# Designing an antibody Fv against a SocA-like Panacea domain protein

A surface that mixes carboxylates with aromatic and aliphatic side chains poses a chemical problem: a binder must cover the nonpolar parts without stranding charges away from water. The target here, an antitoxin SocA-like Panacea domain-containing protein from Eubacteriales, offered such a surface, built from helices and their adjoining loops.

Target sequence, possibly a single domain of the protein: MEKDFEKSLNPHLQKAIDDYVQGEKDSVSYLDCLWGEVYGSINSDLWSGCLTAEQADYLRKKYLYAQEQEPKMDMKL

Starting Fv: VH: EVQLVESGGGLVQPKGSLKLSCAASGFTFSSFWMNWVRQAPGKGLEWVARILSKRNSYVTYYADSVKDRFTISRDDSQSMLYLQMNNLKTEDTAMYYCVRFGFQYWGQGTSVTVSS VL: DIQMTQSPASLSASVGETVTITCRASGNIGGSVAWFQQKQGKSPQLLVYNSNILLDGVPSRFSGSGSGTQYSLKINSLQPEDFGSYYCQHIRDEPRTFGGGTKLEIK

Backbone model:
């Protein structure tokens, strides 16, 4: 389940996340590239003020540091 | 504080065998794809092998130079990565690094010397 | 397999100078290049991901660029701590080949 703010991510960040998630499932050979795109896109949106520090940390833990944290259930609202 | 600590290096004769270990801590080891990278004395870096996580069925990949001689494996319950090296050659002489997926975190390396 | 041809193999420069290190891939890798710094006796450290994404903590005097088969790492205003060896790596496919390295020495 995703948090409410994840439903309104900038398109480039959403695409980077989607590509990484799918690439991991498919065991693609270029997964390191996809990881780097997520890393760079989170940092860019944090710097530009599109993400808060808490949101950036949530996305990093959920997608880049796999299985360290479960998403919060309030994402359905 | 991600830590990777390699061990098991040493001197070995050609055609011999050696098993390297890497103890991981500070992260959820079972979730990460893992790599071995080596560096011959005075030479550049050479990627050796990768093993995927349990979610990805532990699929392995090898450099052509070591294929069929080296076996990468892992024990997620002990947070350990391994490299079984068989039929060793003098060109396998190198510092061997344990490297986490993303290549941001490297161990300090363990030295392997293959000499008659 | 994609090979990475790195040049120059060695480079001498003074503090304050700007240097450029290049890598050519044997096939199109779509920006899938990482750059590493290695100081004598130490493990490599990742500087740049996907040709132009600096990792946190890497000084802004480092920059990466390129596309297709041609990639560069530029270091503006060299500092004493920048001397060491540099490697590119493609991260597009298996095997993950590295360039041959560039040793950056103080002039």

All structures and binding effects described here were computed, so they are presumably sensible estimates but are not measurements. HC and LC mark the antibody's heavy and light chains, numbered sequentially along each chain.

In the starting model, HC F101 in CDR-H3 lay against target Y20, L31, D32 and W35. HC R50 and LC R96 formed salt bridges with target D32, and HC R55 with target E24. CDR-L2 and the adjacent framework residue LC Y49 followed the target helix from D32 to N43, while CDR-H1 reached target Y65 and A66.

1. HC T28→I / HC G102→A was predicted to strengthen binding. In CDR-H1, the threonine had only grazed target A66, Q67 and E68, whereas isoleucine packed against Q67. In CDR-H3, the glycine had skimmed target D32, and alanine now rested on target W35. The added nonpolar contact may have outweighed a lost hydrogen bond from HC N56 to target E24, though neither substitution could be credited alone. Both were carried forward in the best design so far.

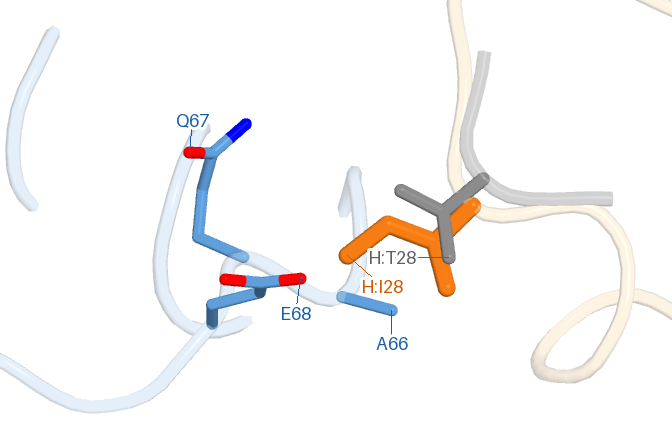
HC T28→I beside target A66, Q67 and E68, with the old side chain gray, the new one orange and target residues blue. The close-ups each come from a single predicted structure, whose polar contacts are dashed; only those that persist from model to model count as bonds in the text.

2. HC F101→L / LC Y49→K brought a large predicted loss. The phenylalanine had covered target Y20, L31, D32 and W35, and the tyrosine target D32, W35 and G36. The candidate could not be placed reliably, so its contacts were unknown. Stripping aromatic rings from around target W35 may have been costly, but either substitution could have been responsible, and neither was kept.

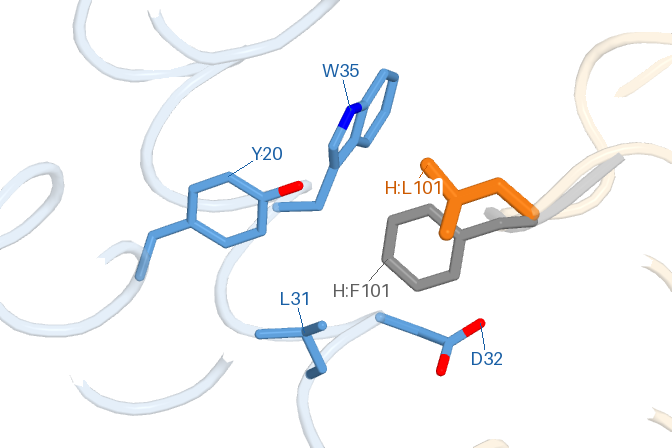
HC F101→L, overlaid on the earlier design's pose, with target Y20, L31, D32 and W35.

3. HC I28→W / LC N50→F was expected to reduce affinity greatly. The isoleucine had lain against target Q67. The asparagine, in CDR-L2, had packed against target C33 and G36 and hydrogen-bonded to E37 and the C33 backbone. A phenyl ring cannot make those bonds, but with paired substitutions and no trustworthy pose, the cause stayed uncertain. The pair was dropped.

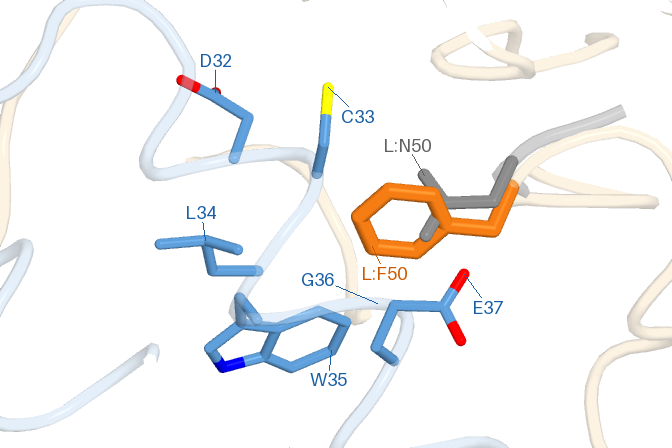
LC N50→F, overlaid on the earlier design's pose, beside target D32 through E37.

4. HC F32→Y left predicted affinity about the same. This CDR-H1 ring still lay on target Y65, and as tyrosine it also met target A66 and hydrogen-bonded to its backbone. A new hydrogen bond often just replaces one to water, which may explain the lack of benefit. Phenylalanine stayed.

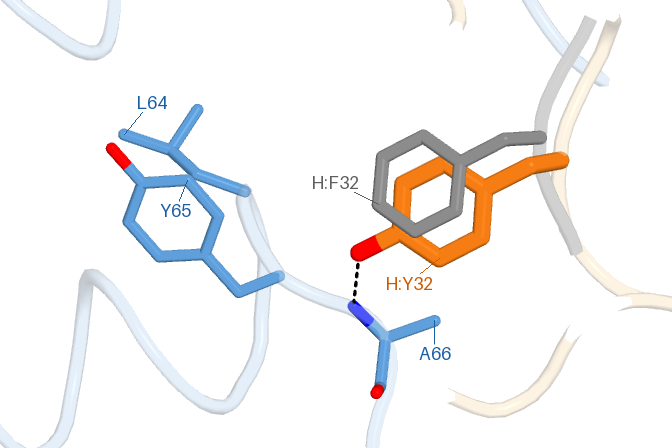
HC F32→Y with target L64, Y65 and A66.

5. With LC R96→N, the modelled interaction got much weaker. The CDR-L3 arginine had made a salt bridge with target D32 and a hydrogen bond to the backbone of target S29. No dependable pose emerged for the candidate, but a short, neutral asparagine probably lacked the reach and charge to do the same job. Arginine was retained.

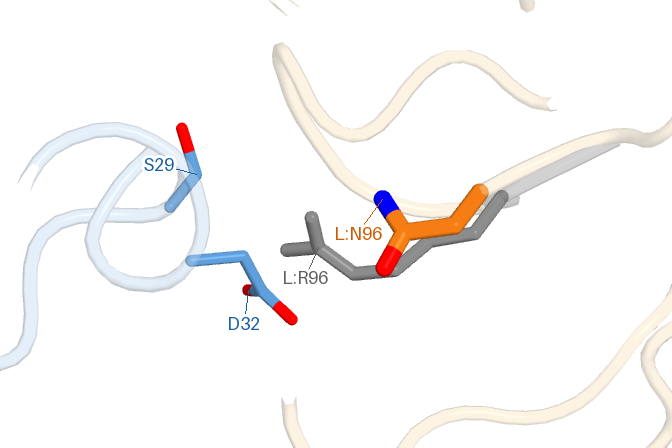
LC R96→N, overlaid on the earlier design's pose, with target S29 and D32.

6. LC N50→T was predicted to weaken binding. Threonine preserved the packing against target C33 and G36 but lost the hydrogen bonds to E37 and the C33 backbone. A new hydrogen bond from LC Y49 to target D32 and a salt bridge from LC D56 to target R60 apparently did not compensate. The amide's polar contacts seemed to matter, and asparagine stayed.

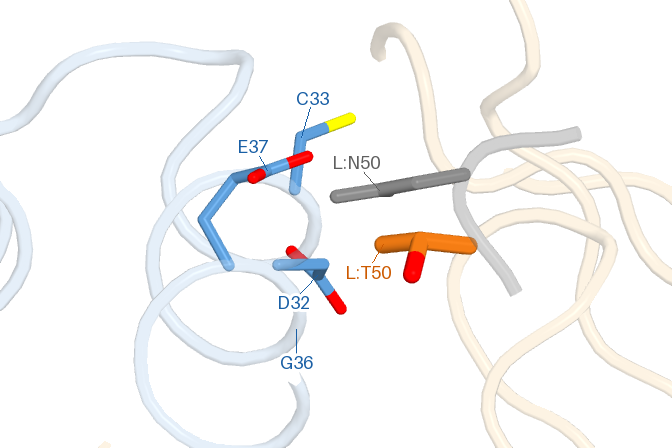
LC N50→T with target D32, C33, G36 and E37.

7. LC E94→Y was expected to enhance affinity greatly. The CDR-L3 glutamate had made no lasting contact with the target, whereas tyrosine lay against target S29. The ring plausibly supplied a broad face for this loop to rest on, and removing a negative charge near an acidic target may also have helped. This candidate became the best design so far.

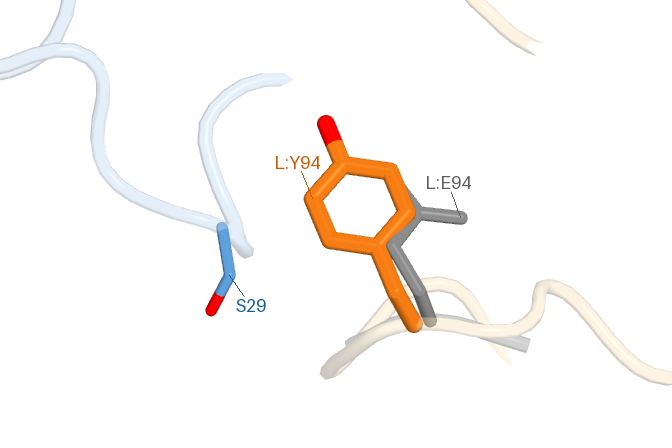
LC E94→Y beside target S29.

8. For HC F101→R, the predicted loss was large. Arginine hydrogen-bonded to target Y20 and still touched L31, but gave up the ring's packing against Y20, D32 and W35. Although HC W33 gained contact with target E24, and HC Q104 with target W35, a flexible cation seemed a poor match for this largely nonpolar patch. It was not adopted.

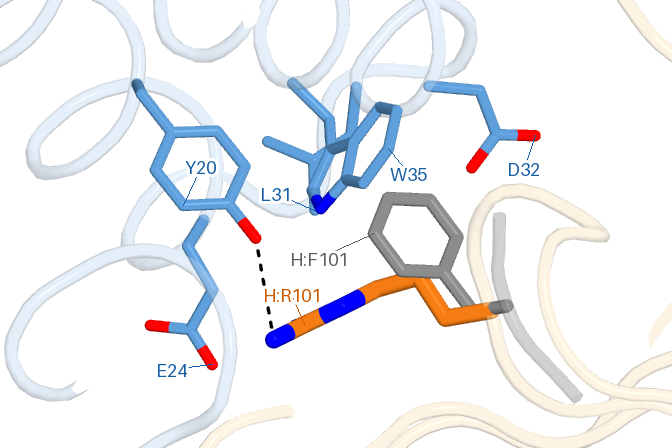
HC F101→R with target Y20, E24, L31, D32 and W35.

9. HC Q104→I made no appreciable difference to predicted binding. The CDR-H3 glutamine had only brushed target W35 and Y65, while isoleucine settled against W35. The contacts did not explain why this extra packing earned nothing, and glutamine remained.

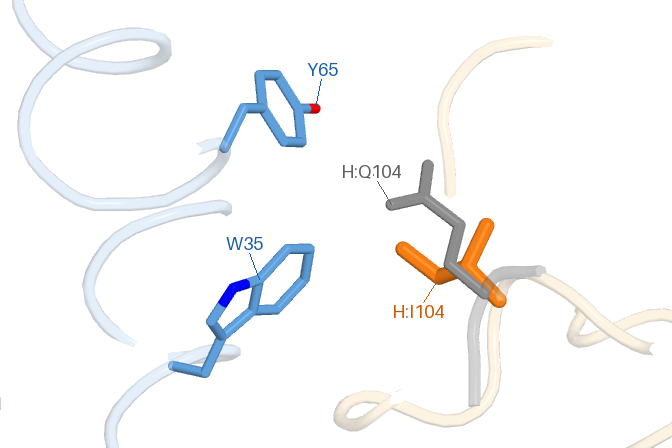
HC Q104→I with target W35 and Y65.

10. HC S31→N / LC Y94→S was predicted to weaken binding sharply. The CDR-H1 serine by then made only glancing contact with target A66, and asparagine hydrogen-bonded to that residue's backbone. HC W33 and HC L52 also gained packing against target E24 and S27, respectively. However, serine at LC 94 lost the tyrosine's contact with target S29, making it the likelier cause, though this pair alone could not establish that. Neither substitution was kept.

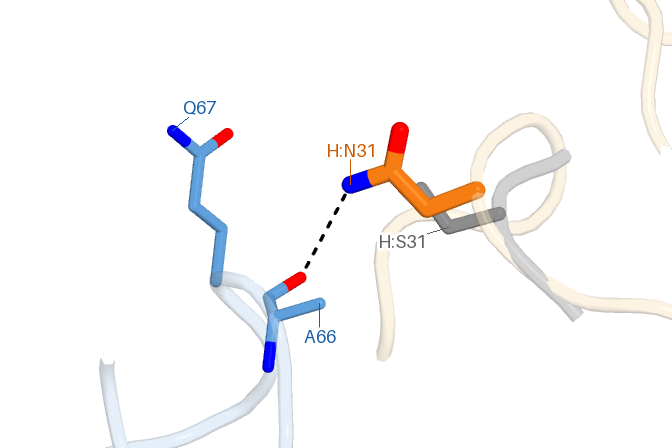
HC S31→N with target A66 and Q67.

11. LC Y94→S alone gave a large predicted loss. The ring that had rested on target S29 was gone, and the candidate's position on the target was uncertain. This substitution was therefore sufficient to account for the preceding result, without any harm from HC S31→N. Tyrosine stayed.

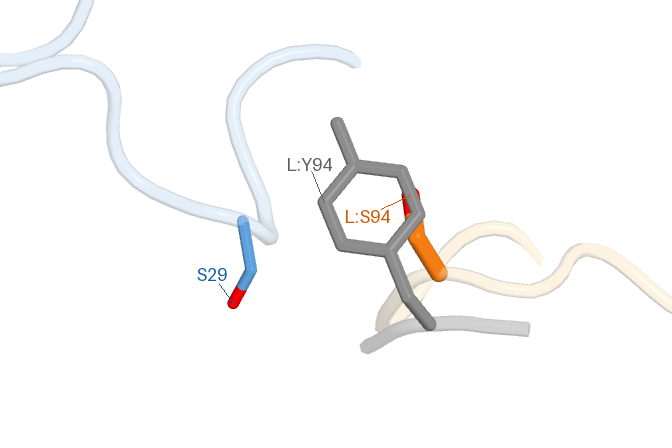
LC Y94→S beside target S29.

12. LC Y94→I was expected to reduce affinity substantially. Isoleucine scarcely reached target S29, and the backbone of LC R92 lost its hydrogen bond to that residue. Since serine and isoleucine are both uncharged, removing the original glutamate's charge was unlikely to be the whole benefit of tyrosine. Its long, flat shape probably mattered, and it was retained.

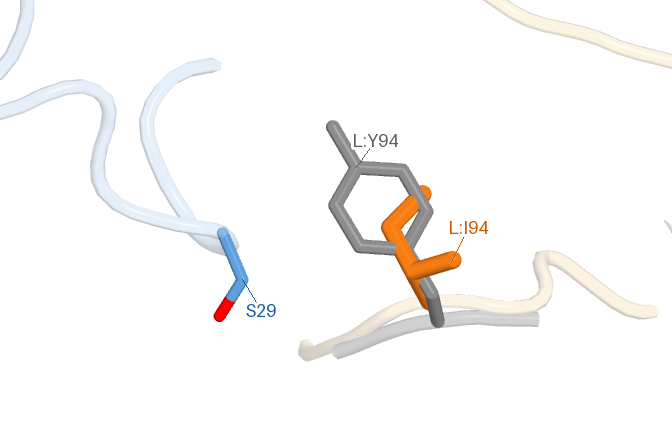
LC Y94→I beside target S29.

13. With HC A102→M, the modelled interaction got weaker. Methionine lay against target W35 as alanine had, but neighbouring HC F101 lost contact with target Y20. The longer side chain may have nudged that ring out of place, showing how a substitution can keep its own contact yet cost a neighbour's. Alanine remained.

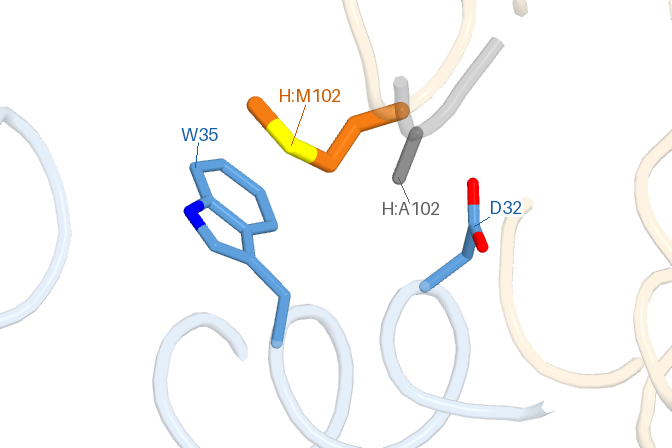
HC A102→M with target D32 and W35.

14. HC L52→N led to a predicted loss. Leucine and asparagine at this CDR-H2 position both made only marginal contact with target S27, so the contacts offered no explanation. Leucine was kept.

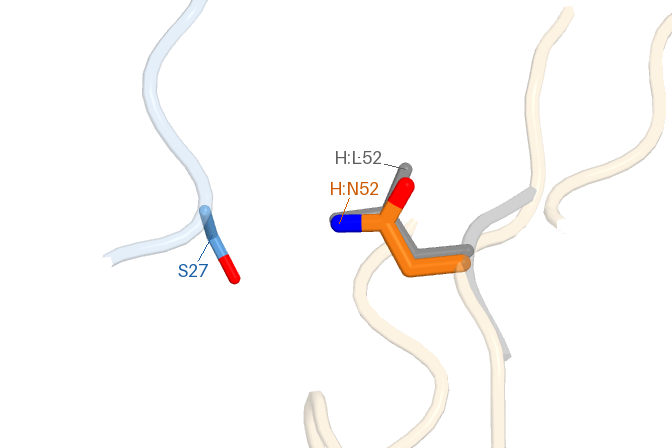
HC L52→N beside target S27.

15. HC F101→V was predicted to weaken binding severely. The short, branched valine merely grazed target D32 and no longer covered Y20, L31 or W35. Elsewhere, HC I28 gained contact with target A66, and HC W33 and HC S53 with target E24, while LC Y49, LC N50 and LC D93 lost contacts with target D32, G36 and S29, respectively. This suggested that the Fv had shifted around an underfilled centre. The candidate was set aside.

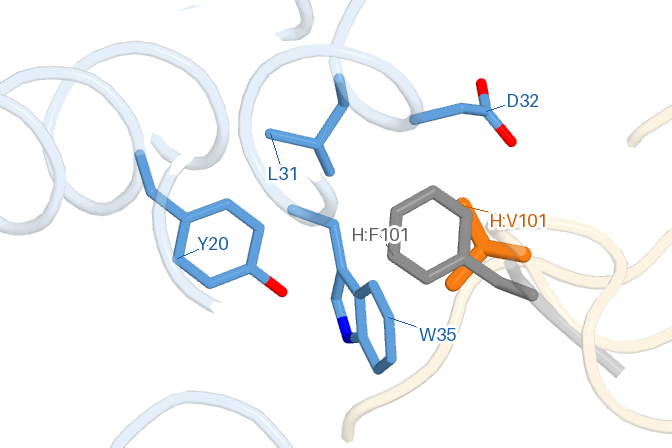
HC F101→V with target Y20, L31, D32 and W35.

16. HC F101→M made the modelled interaction far weaker. Of the ring's target partners, methionine held only W35, and LC Y49 lost its packing against target D32 and W35. A close approach of like charges, HC R55 and target K25, also disappeared. Even a sizeable hydrophobic chain apparently could not stand in for a rigid, flat ring, so phenylalanine stayed.

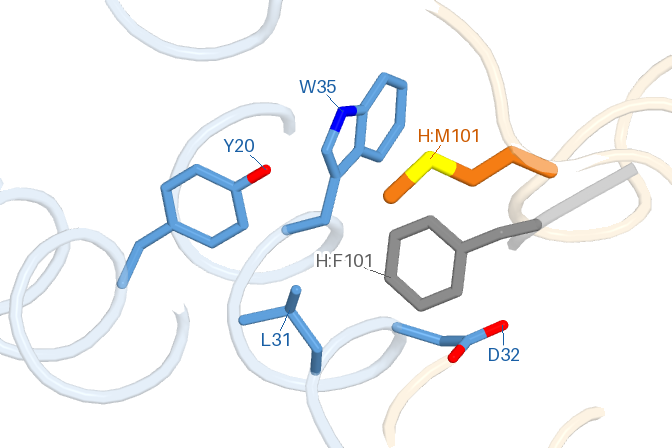
HC F101→M with target Y20, L31, D32 and W35.

17. After LC L55→V / LC I91→L, expected affinity was essentially unchanged. In CDR-L2, valine nearly lost the leucine's contact with target Y39. In CDR-L3, leucine kept the packing against target D32 but not C33. The HC A102 backbone gained a hydrogen bond to target D32, while LC D93 lost its bond to target S29. These changes may have been minor or may have cancelled, and the pair was not carried forward.

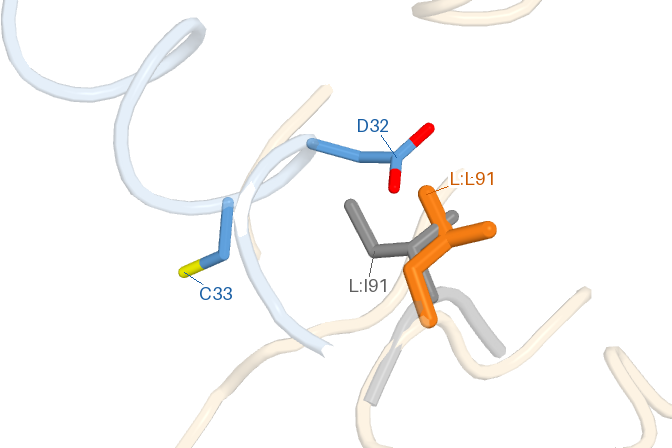
LC I91→L with target D32 and C33.

18. LC Y49→L produced a predicted gain. The framework tyrosine had spanned target D32, W35 and G36, whereas leucine touched only W35, and HC A102 now packed against target D32. The smaller side chain may have let CDR-H3 settle closer. LC D93 lost its hydrogen bond to target S29, and HC R55 no longer sat near target K25. That relief of repulsion could have helped, although it had not rescued HC F101→M. Leucine was kept.

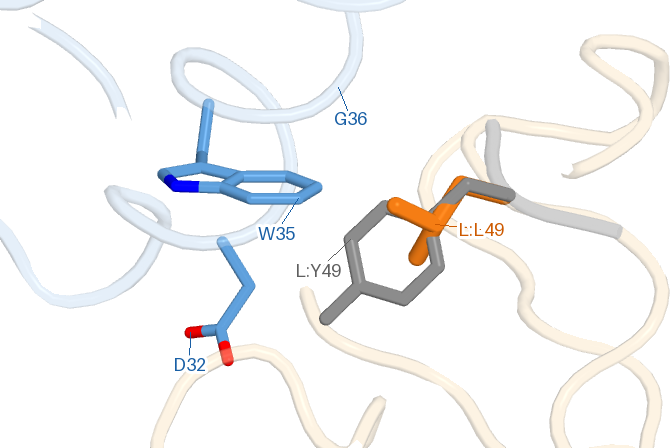
LC Y49→L with target D32, W35 and G36.

The best design overall was candidate 18, which carried HC T28→I / HC G102→A / LC Y49→L / LC E94→Y. It was predicted to bind far more strongly than the starting Fv, and its interface was modelled with confidence.

Final Fv: VH: EVQLVESGGGLVQPKGSLKLSCAASGFIFSSFWMNWVRQAPGKGLEWVARILSKRNSYVTYYADSVKDRFTISRDDSQSMLYLQMNNLKTEDTAMYYCVRFAFQYWGQGTSVTVSS VL: DIQMTQSPASLSASVGETVTITCRASGNIGGSVAWFQQKQGKSPQLLVLNSNILLDGVPSRFSGSGSGTQYSLKINSLQPEDFGSYYCQHIRDYPRTFGGGTKLEIK

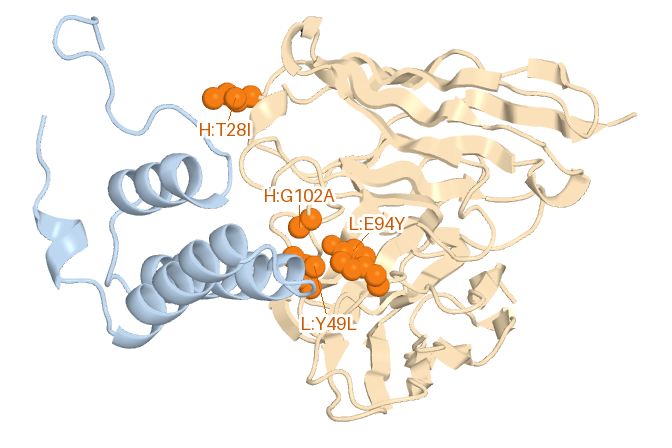
The whole final complex, with the target pale blue, the binder pale orange and side chains that differ from the start as orange spheres.

For this target, the predictions favored an aromatic centre surrounded by well-placed polar partners. Phenylalanine at HC 101 covered target Y20, L31, D32 and W35, and tyrosine at LC 94 covered target S29. Around target W35, modest nonpolar side chains were preferred: alanine over methionine at HC 102, and leucine over tyrosine at LC 49. Isoleucine at HC 28 arrived together with that alanine, so its own value remained unknown.

Among polar positions, the predictions favored arginine at LC 96, paired with target D32, and asparagine at LC 50, bonded to target E37 and the C33 backbone. The final model also retained salt bridges from HC R50 and HC R55 to target D32 and E24, packing of HC W33 against target S27 and L31, and hydrogen bonds from LC D56 to target Y39 and N43, though these positions were never varied.

The predictions argued against replacing HC F101 or LC Y94 with non-aromatic side chains, removing the charge at LC 96 or the amide at LC 50, putting a long side chain at HC 102, or exchanging HC L52 for asparagine. Extra contacts at HC 32 and HC 104 brought no predicted gain, so the shape and placement of a side chain appeared to matter more than simply touching more of the target.